The starting design is an antibody Fv that sits against the helices of prefoldin subunit beta from Pyrococcus horikoshii, with both of its chains making contact.

Target: MQNIPPQVQAMLGQLDTYQQQLQLVIQQKQKVQADLNEAKKALEEIETLPDDAQIYKTVGTLIVKTTKEKAVQELKEKIETLEVRLNALNRQEQKINEKVKELTQKIQAALRPPTAG

Starting design: VH: EVQLVQSGAEVKKPGESLKISCKGSGYTFTKDRIGWVRQMPGKGLEWMGIINLDDSSTRYSPSFQGQVTISADKSITTAYLQWSSLKASDTAMYYCARVDITESGYLIDLWGQGTLVTVSS VL: DIVMTQTPLSSPVTLGQPASISCRSSQSLDEYLFLRFLSWLQQRPGQPPRLLIYEADDLESGVPDRFSGSGAGTDFTLKISRVEAEDVGVYYCMQDLEPPLTFGGGTKVEIK

Structure prediction before any mutation:
Amino acid sequence: MQNIPPQVQAMLGQLDTYQQQLQLVIQQKQKVQADLNEAKKALEEIETLPDDAQIYKTVGTLIVKTTKEKAVQELKEKIETLEVRLNALNRQEQKINEKVKELTQKIQAALRPPTAG
Amino acid sequence: EVQLVQSGAEVKKPGESLKISCKGSGYTFTKDRIGWVRQMPGKGLEWMGIINLDDSSTRYSPSFQGQVTISADKSITTAYLQWSSLKASDTAMYYCARVDITESGYLIDLWGQGTLVTVSS
Amino acid sequence: DIVMTQTPLSSPVTLGQPASISCRSSQSLDEYLFLRFLSWLQQRPGQPPRLLIYEADDLESGVPDRFSGSGAGTDFTLKISRVEAEDVGVYYCMQDLEPPLTFGGGTKVEIK
Repeated sequence: MQNIPPQVQAMLGQLDTYQQQLQLVIQQKQKVQADLNEAKKALEEIETLPDDAQIYKTVGTLIVKTTKEKAVQELKEKIETLEVRLNALNRQEQKINEKVKELTQKIQAALRPPTAG
Repeated sequence: EVQLVQSGAEVKKPGESLKISCKGSGYTFTKDRIGWVRQMPGKGLEWMGIINLDDSSTRYSPSFQGQVTISADKSITTAYLQWSSLKASDTAMYYCARVDITESGYLIDLWGQGTLVTVSS
Repeated sequence: DIVMTQTPLSSPVTLGQPASISCRSSQSLDEYLFLRFLSWLQQRPGQPPRLLIYEADDLESGVPDRFSGSGAGTDFTLKISRVEAEDVGVYYCMQDLEPPLTFGGGTKVEIK
């Protein structure tokens, strides 16, 4: 087996690190997307209720009464928060993918035989 | 060109009402959020609140809840900041700002030129 | 509310020399391992603020590369590698993780 230059060995280690980070970001995106879908569905359901509907929410281990107006406001704020996080995670995924692409190209260039000018 | 253009400087007396405006011009303002920021003379920046131009929903900083009203008219891409009864302590520069939530956090990527409000007897 | 603490309050700097501004938040601005909800703003005399850096170290379009950001968690730094006359003004850090958005107290950069 040909020796791999120390600089290429370091870049391969960096590449592995970025790929692991990418998988973590993808996992976090999936969790946020699921929570977002759940919150959006809850909002759709609650909006079909009468304005004076009796509504209850879970607070830790407690179930407490709320109003439709308060529940809608809280759900809208939660949806916005989750959308902001999802957008930021999508941006991070894009940044990591760009670094993976750049590093892969550097590794490939470093392993090419010298060309005669 | 994308700009936030604010209404002109105001000189008022305590107890008077005031409504200042922030109009978006250019292509991008139909779904954006507009925030309001206070800067008292010689002081730093303070977040007042934000409005979603699409549905007019608002979210106020606790320090400003009940002190001001943020509103919008999306048909002319304009947000408003309003006082029902001004105090001398309301003397400040007021900025509107575009808040872009589609990239990273609550990013402020565009600022209006400011509206100076002076409240004195 | 997330409290943002900025040091120094004033940074007089000789033209062409570096400047460094520190910002500390009362809670972590990192979320999901890779997201840093910290921005830096510049306010030149008589002008509105402008965005310099977002996500702690991403330069906004049109901002000179003598500006750089670093940090994570609760500790962040803005650096100007070589201060120019046009860099005079007040610099603010800002968290954009959650409303209400909160700002540092500001650091005045001036030429001595």

Numbering runs sequentially along each chain. Heavy-chain Arg33, Arg59 and Tyr106 converge on target Glu80, while heavy-chain Ile101 and Tyr106 cover target Val84. Acidic residues from both chains pair with target Arg91, and light-chain CDR-L1 spreads over a patch that includes target Ala88, Leu89 and Gln92. All structures and binding outcomes here are computed predictions, not measurements.

Round 1 tries heavy-chain Glu103Tyr, which is predicted to bind worse, though with some doubt. Tyrosine still lies against target Arg91 and hydrogen-bonds to it, but the glutamate's salt bridge and its backbone hydrogen bond to target Ala88 disappear. Several other contacts change too, so the cause is uncertain. The parent sequence, meaning the best design so far, changes only when a round improves on it.

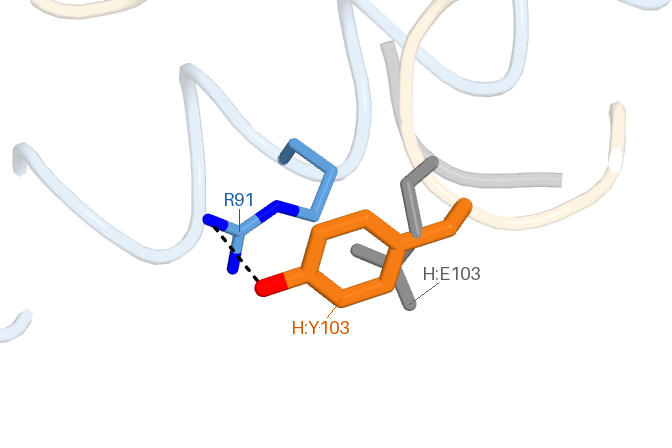
Heavy-chain Glu103Tyr beside target Arg91, with the old side chain gray, the new one orange and the target blue. The close-ups each come from a single predicted structure, whose polar contacts are dashed; the text counts only contacts that most of the models share.

Round 2 combines heavy-chain Ser104Trp with light-chain Tyr32Met, and predicted binding stays about the same. Tryptophan rests on target Arg91, which serine only grazes. Methionine keeps the tyrosine's contacts with target Val32, Arg85 and Leu89 but loses Gln28. The substitutions could each be neutral or could cancel, and neither is kept.

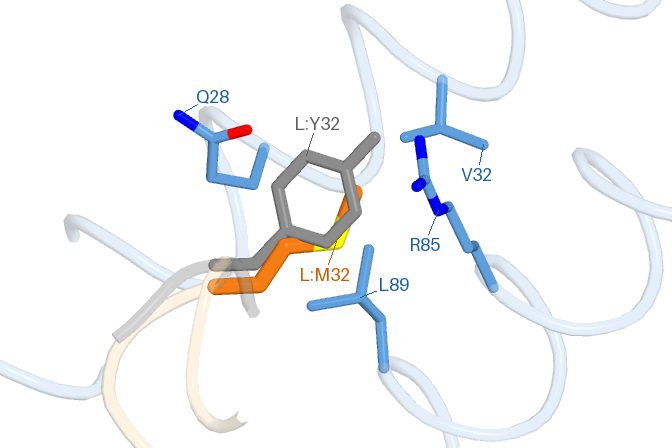
Light-chain Tyr32Met with target Gln28, Val32, Arg85 and Leu89.

In round 3, light-chain Tyr32His is predicted to strengthen binding slightly. The smaller ring stays on target Leu89 and trades Gln28, Val32 and Arg85 for Gln92. Heavy-chain Arg59 also gains a hydrogen bond to target Thr81, so the benefit may come from how the whole Fv settles. This variant becomes the parent sequence.

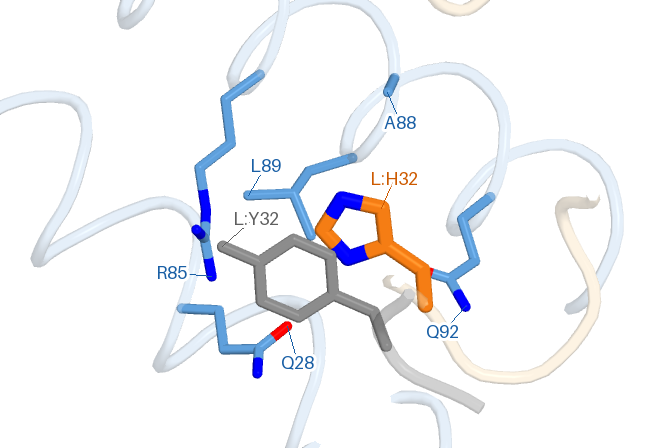
Light-chain Tyr32His near target Gln28, Arg85, Leu89 and Gln92, with the old binder overlaid on the new pose.

Light-chain Leu33Ile, in round 4, is predicted to bind worse. Neither side chain makes much contact: leucine brushes target Gln21 and Gln92, and isoleucine brushes Leu24. The cost may be indirect, since the heavy chain loses hydrogen bonds to target Gln73 and Thr81. Leucine stays.

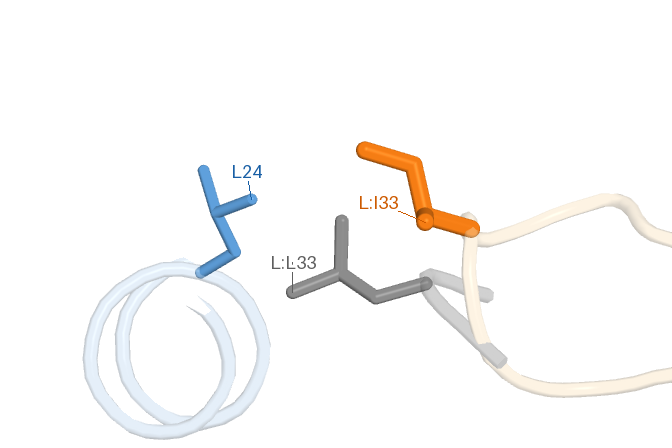
Light-chain Leu33Ile near target Leu24, with the old binder overlaid on the new pose.

Round 5 makes light-chain Glu31Leu, with little change in predicted binding. A salt bridge to target Arg85 gives way to packing against Arg85 and Leu89. Arginine offers a nonpolar stem as well as a charged tip, which may make this an even trade.

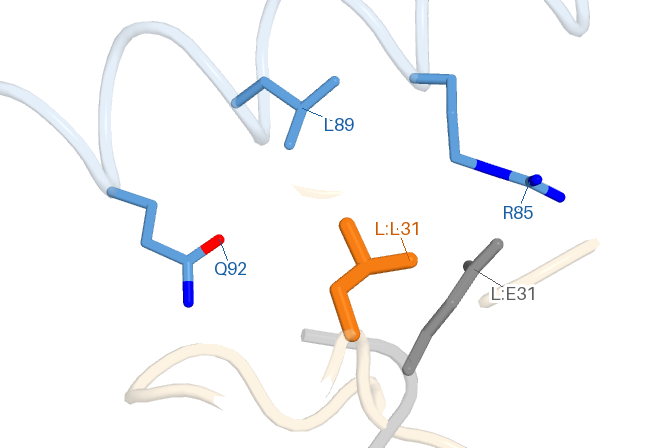
Light-chain Glu31Leu with target Arg85, Leu89 and Gln92.

Round 6 brings heavy-chain Ser104Gly, which is predicted to bind better. Neither residue does more than skim the target, but neighboring heavy-chain Glu103 gains packing and a backbone hydrogen bond with target Arg91. Glycine's backbone freedom plausibly lets CDR-H3 fit the helix more closely. Although light-chain Glu31 loses its salt bridge to target Arg85, the substitution is carried forward.

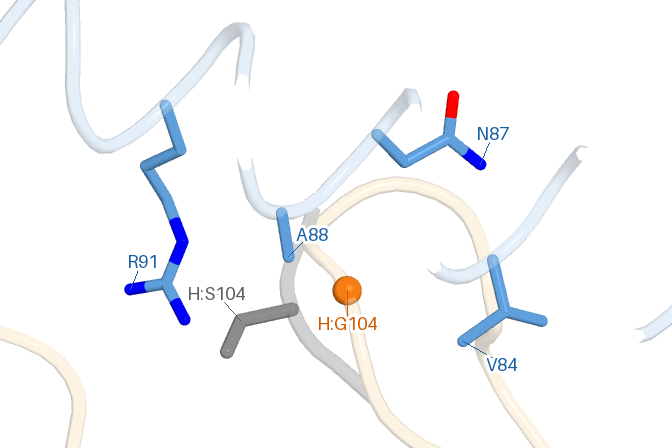
Heavy-chain Ser104Gly with target Val84, Asn87, Ala88 and Arg91.

Round 7 pairs heavy-chain Thr58Ile with light-chain Leu33Ile and is predicted to bind about as well as the parent sequence. Heavy-chain position 58 bonds to target Gln73 through its backbone, so that contact survives. Light-chain Ile33 loses a backbone hydrogen bond to target Gln92 but adds contact with Gln21 and Ile96. The penalty from round 4 is not evident, though both the background and the accompanying substitution differ.

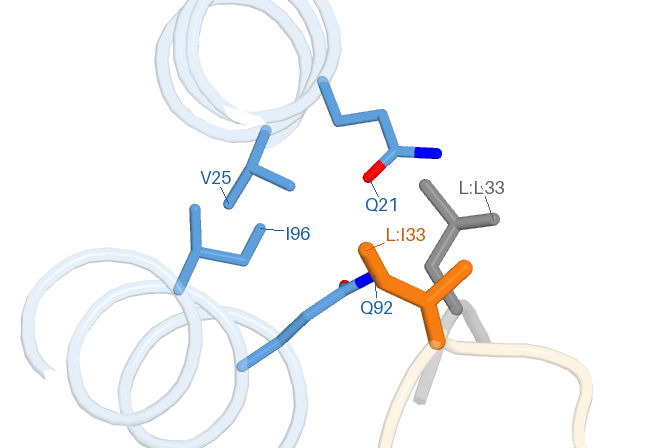
Light-chain Leu33Ile with target Gln21, Val25, Gln92 and Ile96.

Heavy-chain Ser57Leu, in round 8, leaves predicted binding essentially level. Leucine extends the contact from target Lys76 to Glu77 and Glu80, while heavy-chain Tyr106 loses its packing on Glu80. Laying a hydrocarbon over charged residues probably offers little reward.

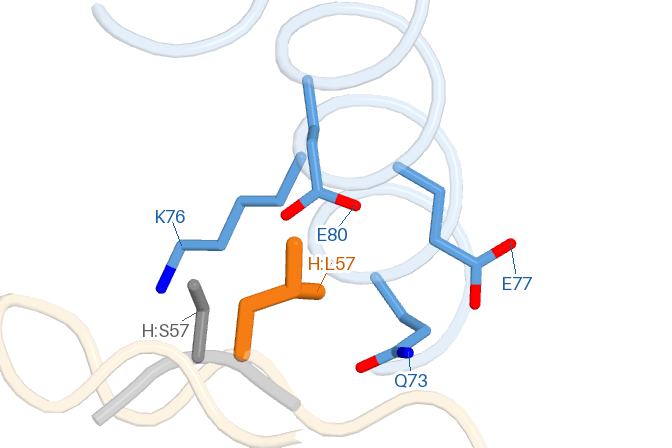
Heavy-chain Ser57Leu with target Gln73, Lys76, Glu77 and Glu80.

In round 9, light-chain Leu35Asp is predicted to weaken binding. Leucine lies against target Ala88, Arg91 and Lys95. Aspartate forms salt bridges with both basic residues and a hydrogen bond to target Gln92, but the nonpolar packing goes, and heavy-chain Glu103 loses its own bridge to Arg91. The new pairs probably fail to repay those losses and the cost of stripping water from a carboxylate.

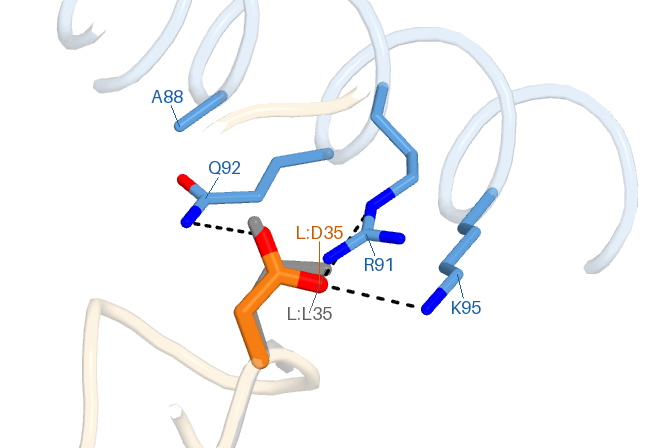
Light-chain Leu35Asp with target Ala88, Arg91, Gln92 and Lys95.

Round 10 tests light-chain His32Trp, and predicted binding hardly moves. In the current parent sequence, histidine touches target Arg85 and Ala88, whereas tryptophan spans Val25, Gln28, Arg85, Leu89 and Gln92. The contacts do not explain why this wider footprint brings no gain.

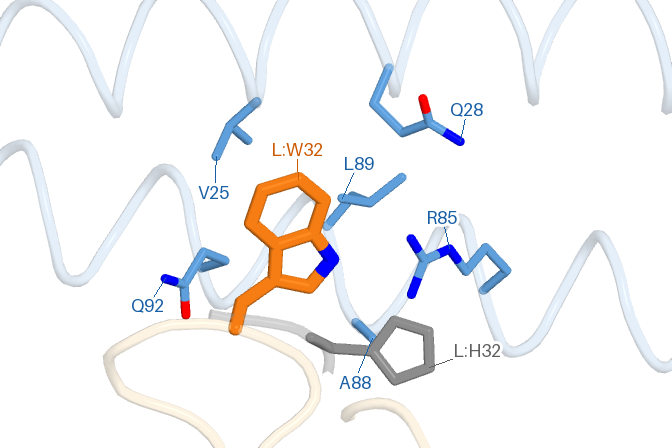
Light-chain His32Trp with target Val25, Gln28, Arg85, Ala88, Leu89 and Gln92.

With heavy-chain Ile101Tyr, the round 11 design is predicted to bind far worse. Both residues contact target Val84 and make a backbone hydrogen bond to Asn87, so the local contacts do not account for the drop. Heavy-chain Arg59 does lose its hold on target Glu77 and Thr81, suggesting that the bulky ring disturbs how the heavy chain sits.

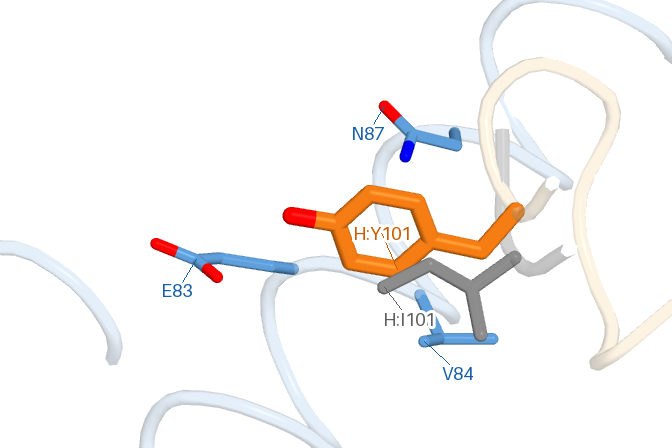
Heavy-chain Ile101Tyr with target Glu83, Val84 and Asn87.

Round 12 makes light-chain Phe34Asn, which is predicted to bind much like the parent sequence. The ring's packing against target Tyr18 and Ile96 is lost, and asparagine only grazes Gln92 and Lys95. Either that packing contributes little, or the restored salt bridge between light-chain Glu31 and target Arg85 helps compensate.

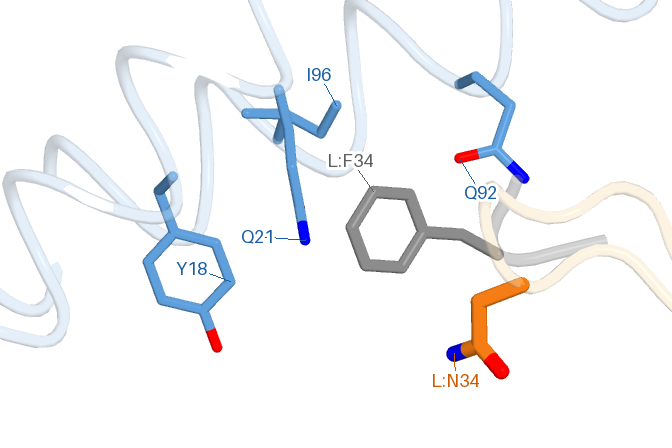
Light-chain Phe34Asn with target Tyr18, Gln21, Gln92 and Ile96.

Light-chain Glu55Gln follows in round 13, with no clear effect on predicted binding. Glutamine gives up the salt bridge to target Arg91 but still rests against it. This charge seems dispensable, perhaps because heavy-chain Glu103 also pairs with that arginine.

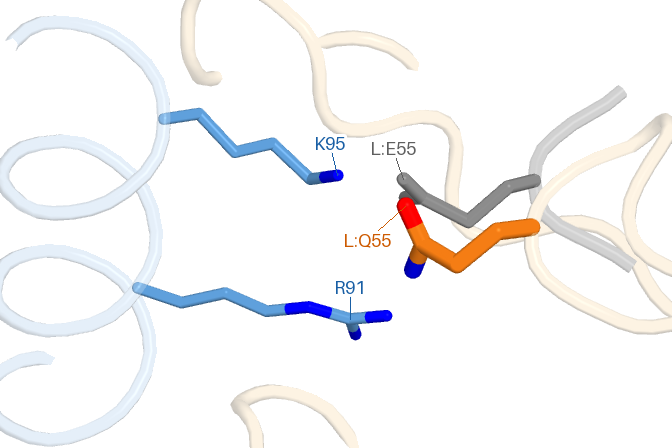
Light-chain Glu55Gln with target Arg91 and Lys95.

Round 14 combines heavy-chain Thr102Ser and Glu103Ile, and predicted binding is again about the same. Either residue at position 102 makes only marginal contact with target Asn87. Isoleucine loses the salt bridge to target Arg91 but retains the packing and backbone hydrogen bond, which hints that these matter more than charge here. Neither substitution is kept.

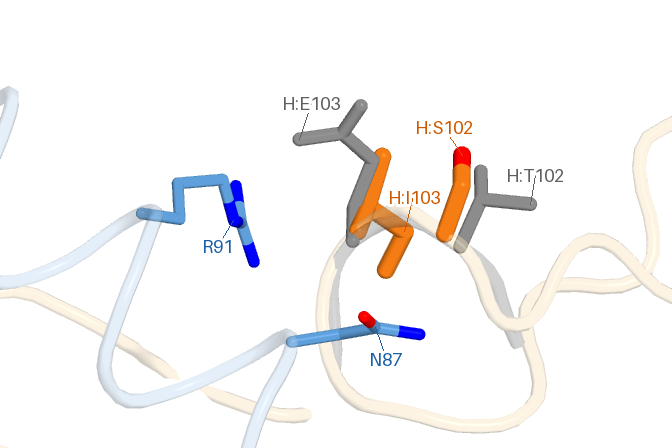
Heavy-chain Thr102Ser and Glu103Ile with target Asn87 and Arg91.

In round 15, heavy-chain Tyr106Thr is predicted to weaken binding greatly. Tyrosine hydrogen-bonds to target Glu80 and lies across Glu80 and Val84, while the short threonine only brushes Arg91. The Fv shifts, losing the salt bridge from heavy-chain Arg33 to target Glu80 and the hydrogen bonds to target Gln73 and Thr81. The tyrosine therefore appears to anchor the surrounding polar network.

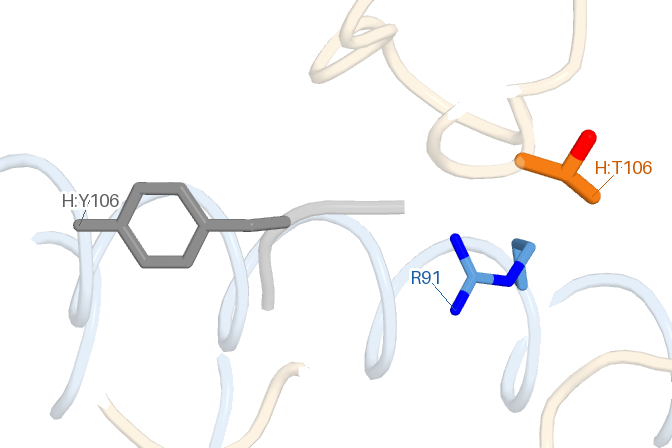
Heavy-chain Tyr106Thr near target Arg91, with the old binder overlaid on the new pose.

Round 16 pairs heavy-chain Thr102Ser with light-chain His32Tyr and is predicted to bind slightly better. Serine remains at the fringe of target Asn87. The restored tyrosine covers target Ala88, Leu89 and Gln92, where histidine meets Arg85 and Ala88. That is the more visible change, but neither substitution is tested alone in this background, and round 3 favors histidine in another. Both enter the parent sequence.

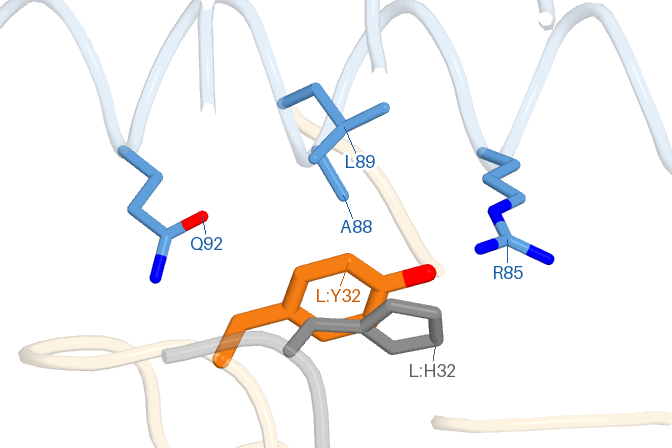
Light-chain His32Tyr with target Arg85, Ala88, Leu89 and Gln92.

Heavy-chain Gly105Met, in round 17, makes no appreciable difference to predicted binding. Glycine scarcely reaches target Val84, and methionine adds only a glancing contact with Arg91, so the longer side chain apparently finds little to grip. Glycine stays.

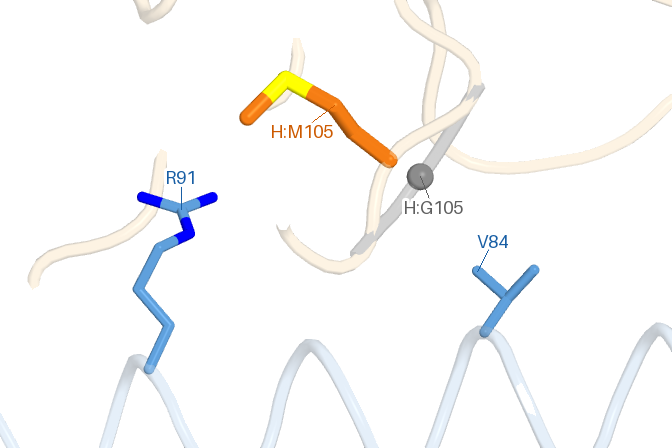
Heavy-chain Gly105Met with target Val84 and Arg91.

The best design overall comes from round 16 and is predicted to bind far better than the start, with a confidently modelled interface. Because light-chain position 32 returns to tyrosine, its only net substitutions are heavy-chain Thr102Ser and Ser104Gly.

Final design: VH: EVQLVQSGAEVKKPGESLKISCKGSGYTFTKDRIGWVRQMPGKGLEWMGIINLDDSSTRYSPSFQGQVTISADKSITTAYLQWSSLKASDTAMYYCARVDISEGGYLIDLWGQGTLVTVSS VL: DIVMTQTPLSSPVTLGQPASISCRSSQSLDEYLFLRFLSWLQQRPGQPPRLLIYEADDLESGVPDRFSGSGAGTDFTLKISRVEAEDVGVYYCMQDLEPPLTFGGGTKVEIK

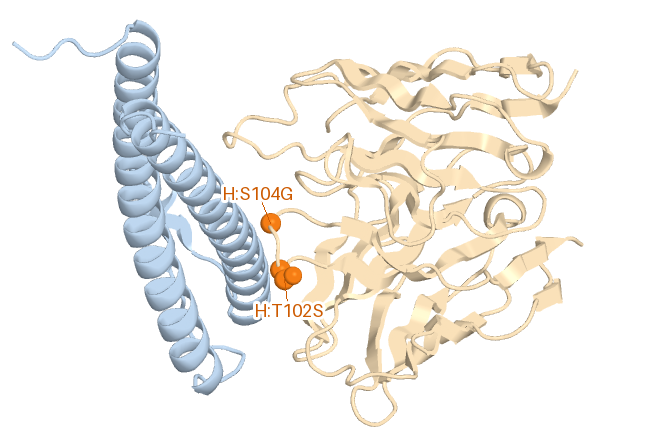
The final complex, with the target pale blue, the binder pale orange and side chains that differ from the start as orange spheres.

For this target, the predictions favor a heavy chain firmly seated on target Glu80 and Val84. That calls for a hydrogen-bonding aromatic such as heavy-chain Tyr106 and a compact hydrophobic residue such as Ile101, with Arg33 and Arg59 facing the target's acidic stretch. Glycine is preferred to serine at heavy-chain 104, apparently helping position 103 reach target Arg91 through both backbone and side chain.

On the light chain, the predictions favor nonpolar packing from Leu35 and a ring at position 32 near target Ala88 and Leu89, though the best residue there depends on context. Light-chain positions 31, 34 and 55 tolerate the substitutions tried. The predictions argue against shrinking heavy-chain Tyr106, putting a large ring at heavy-chain 101, making light-chain 35 acidic and, in at least one background, placing isoleucine at light-chain 33. Extra contacts or salt bridges alone do not reliably improve predicted binding.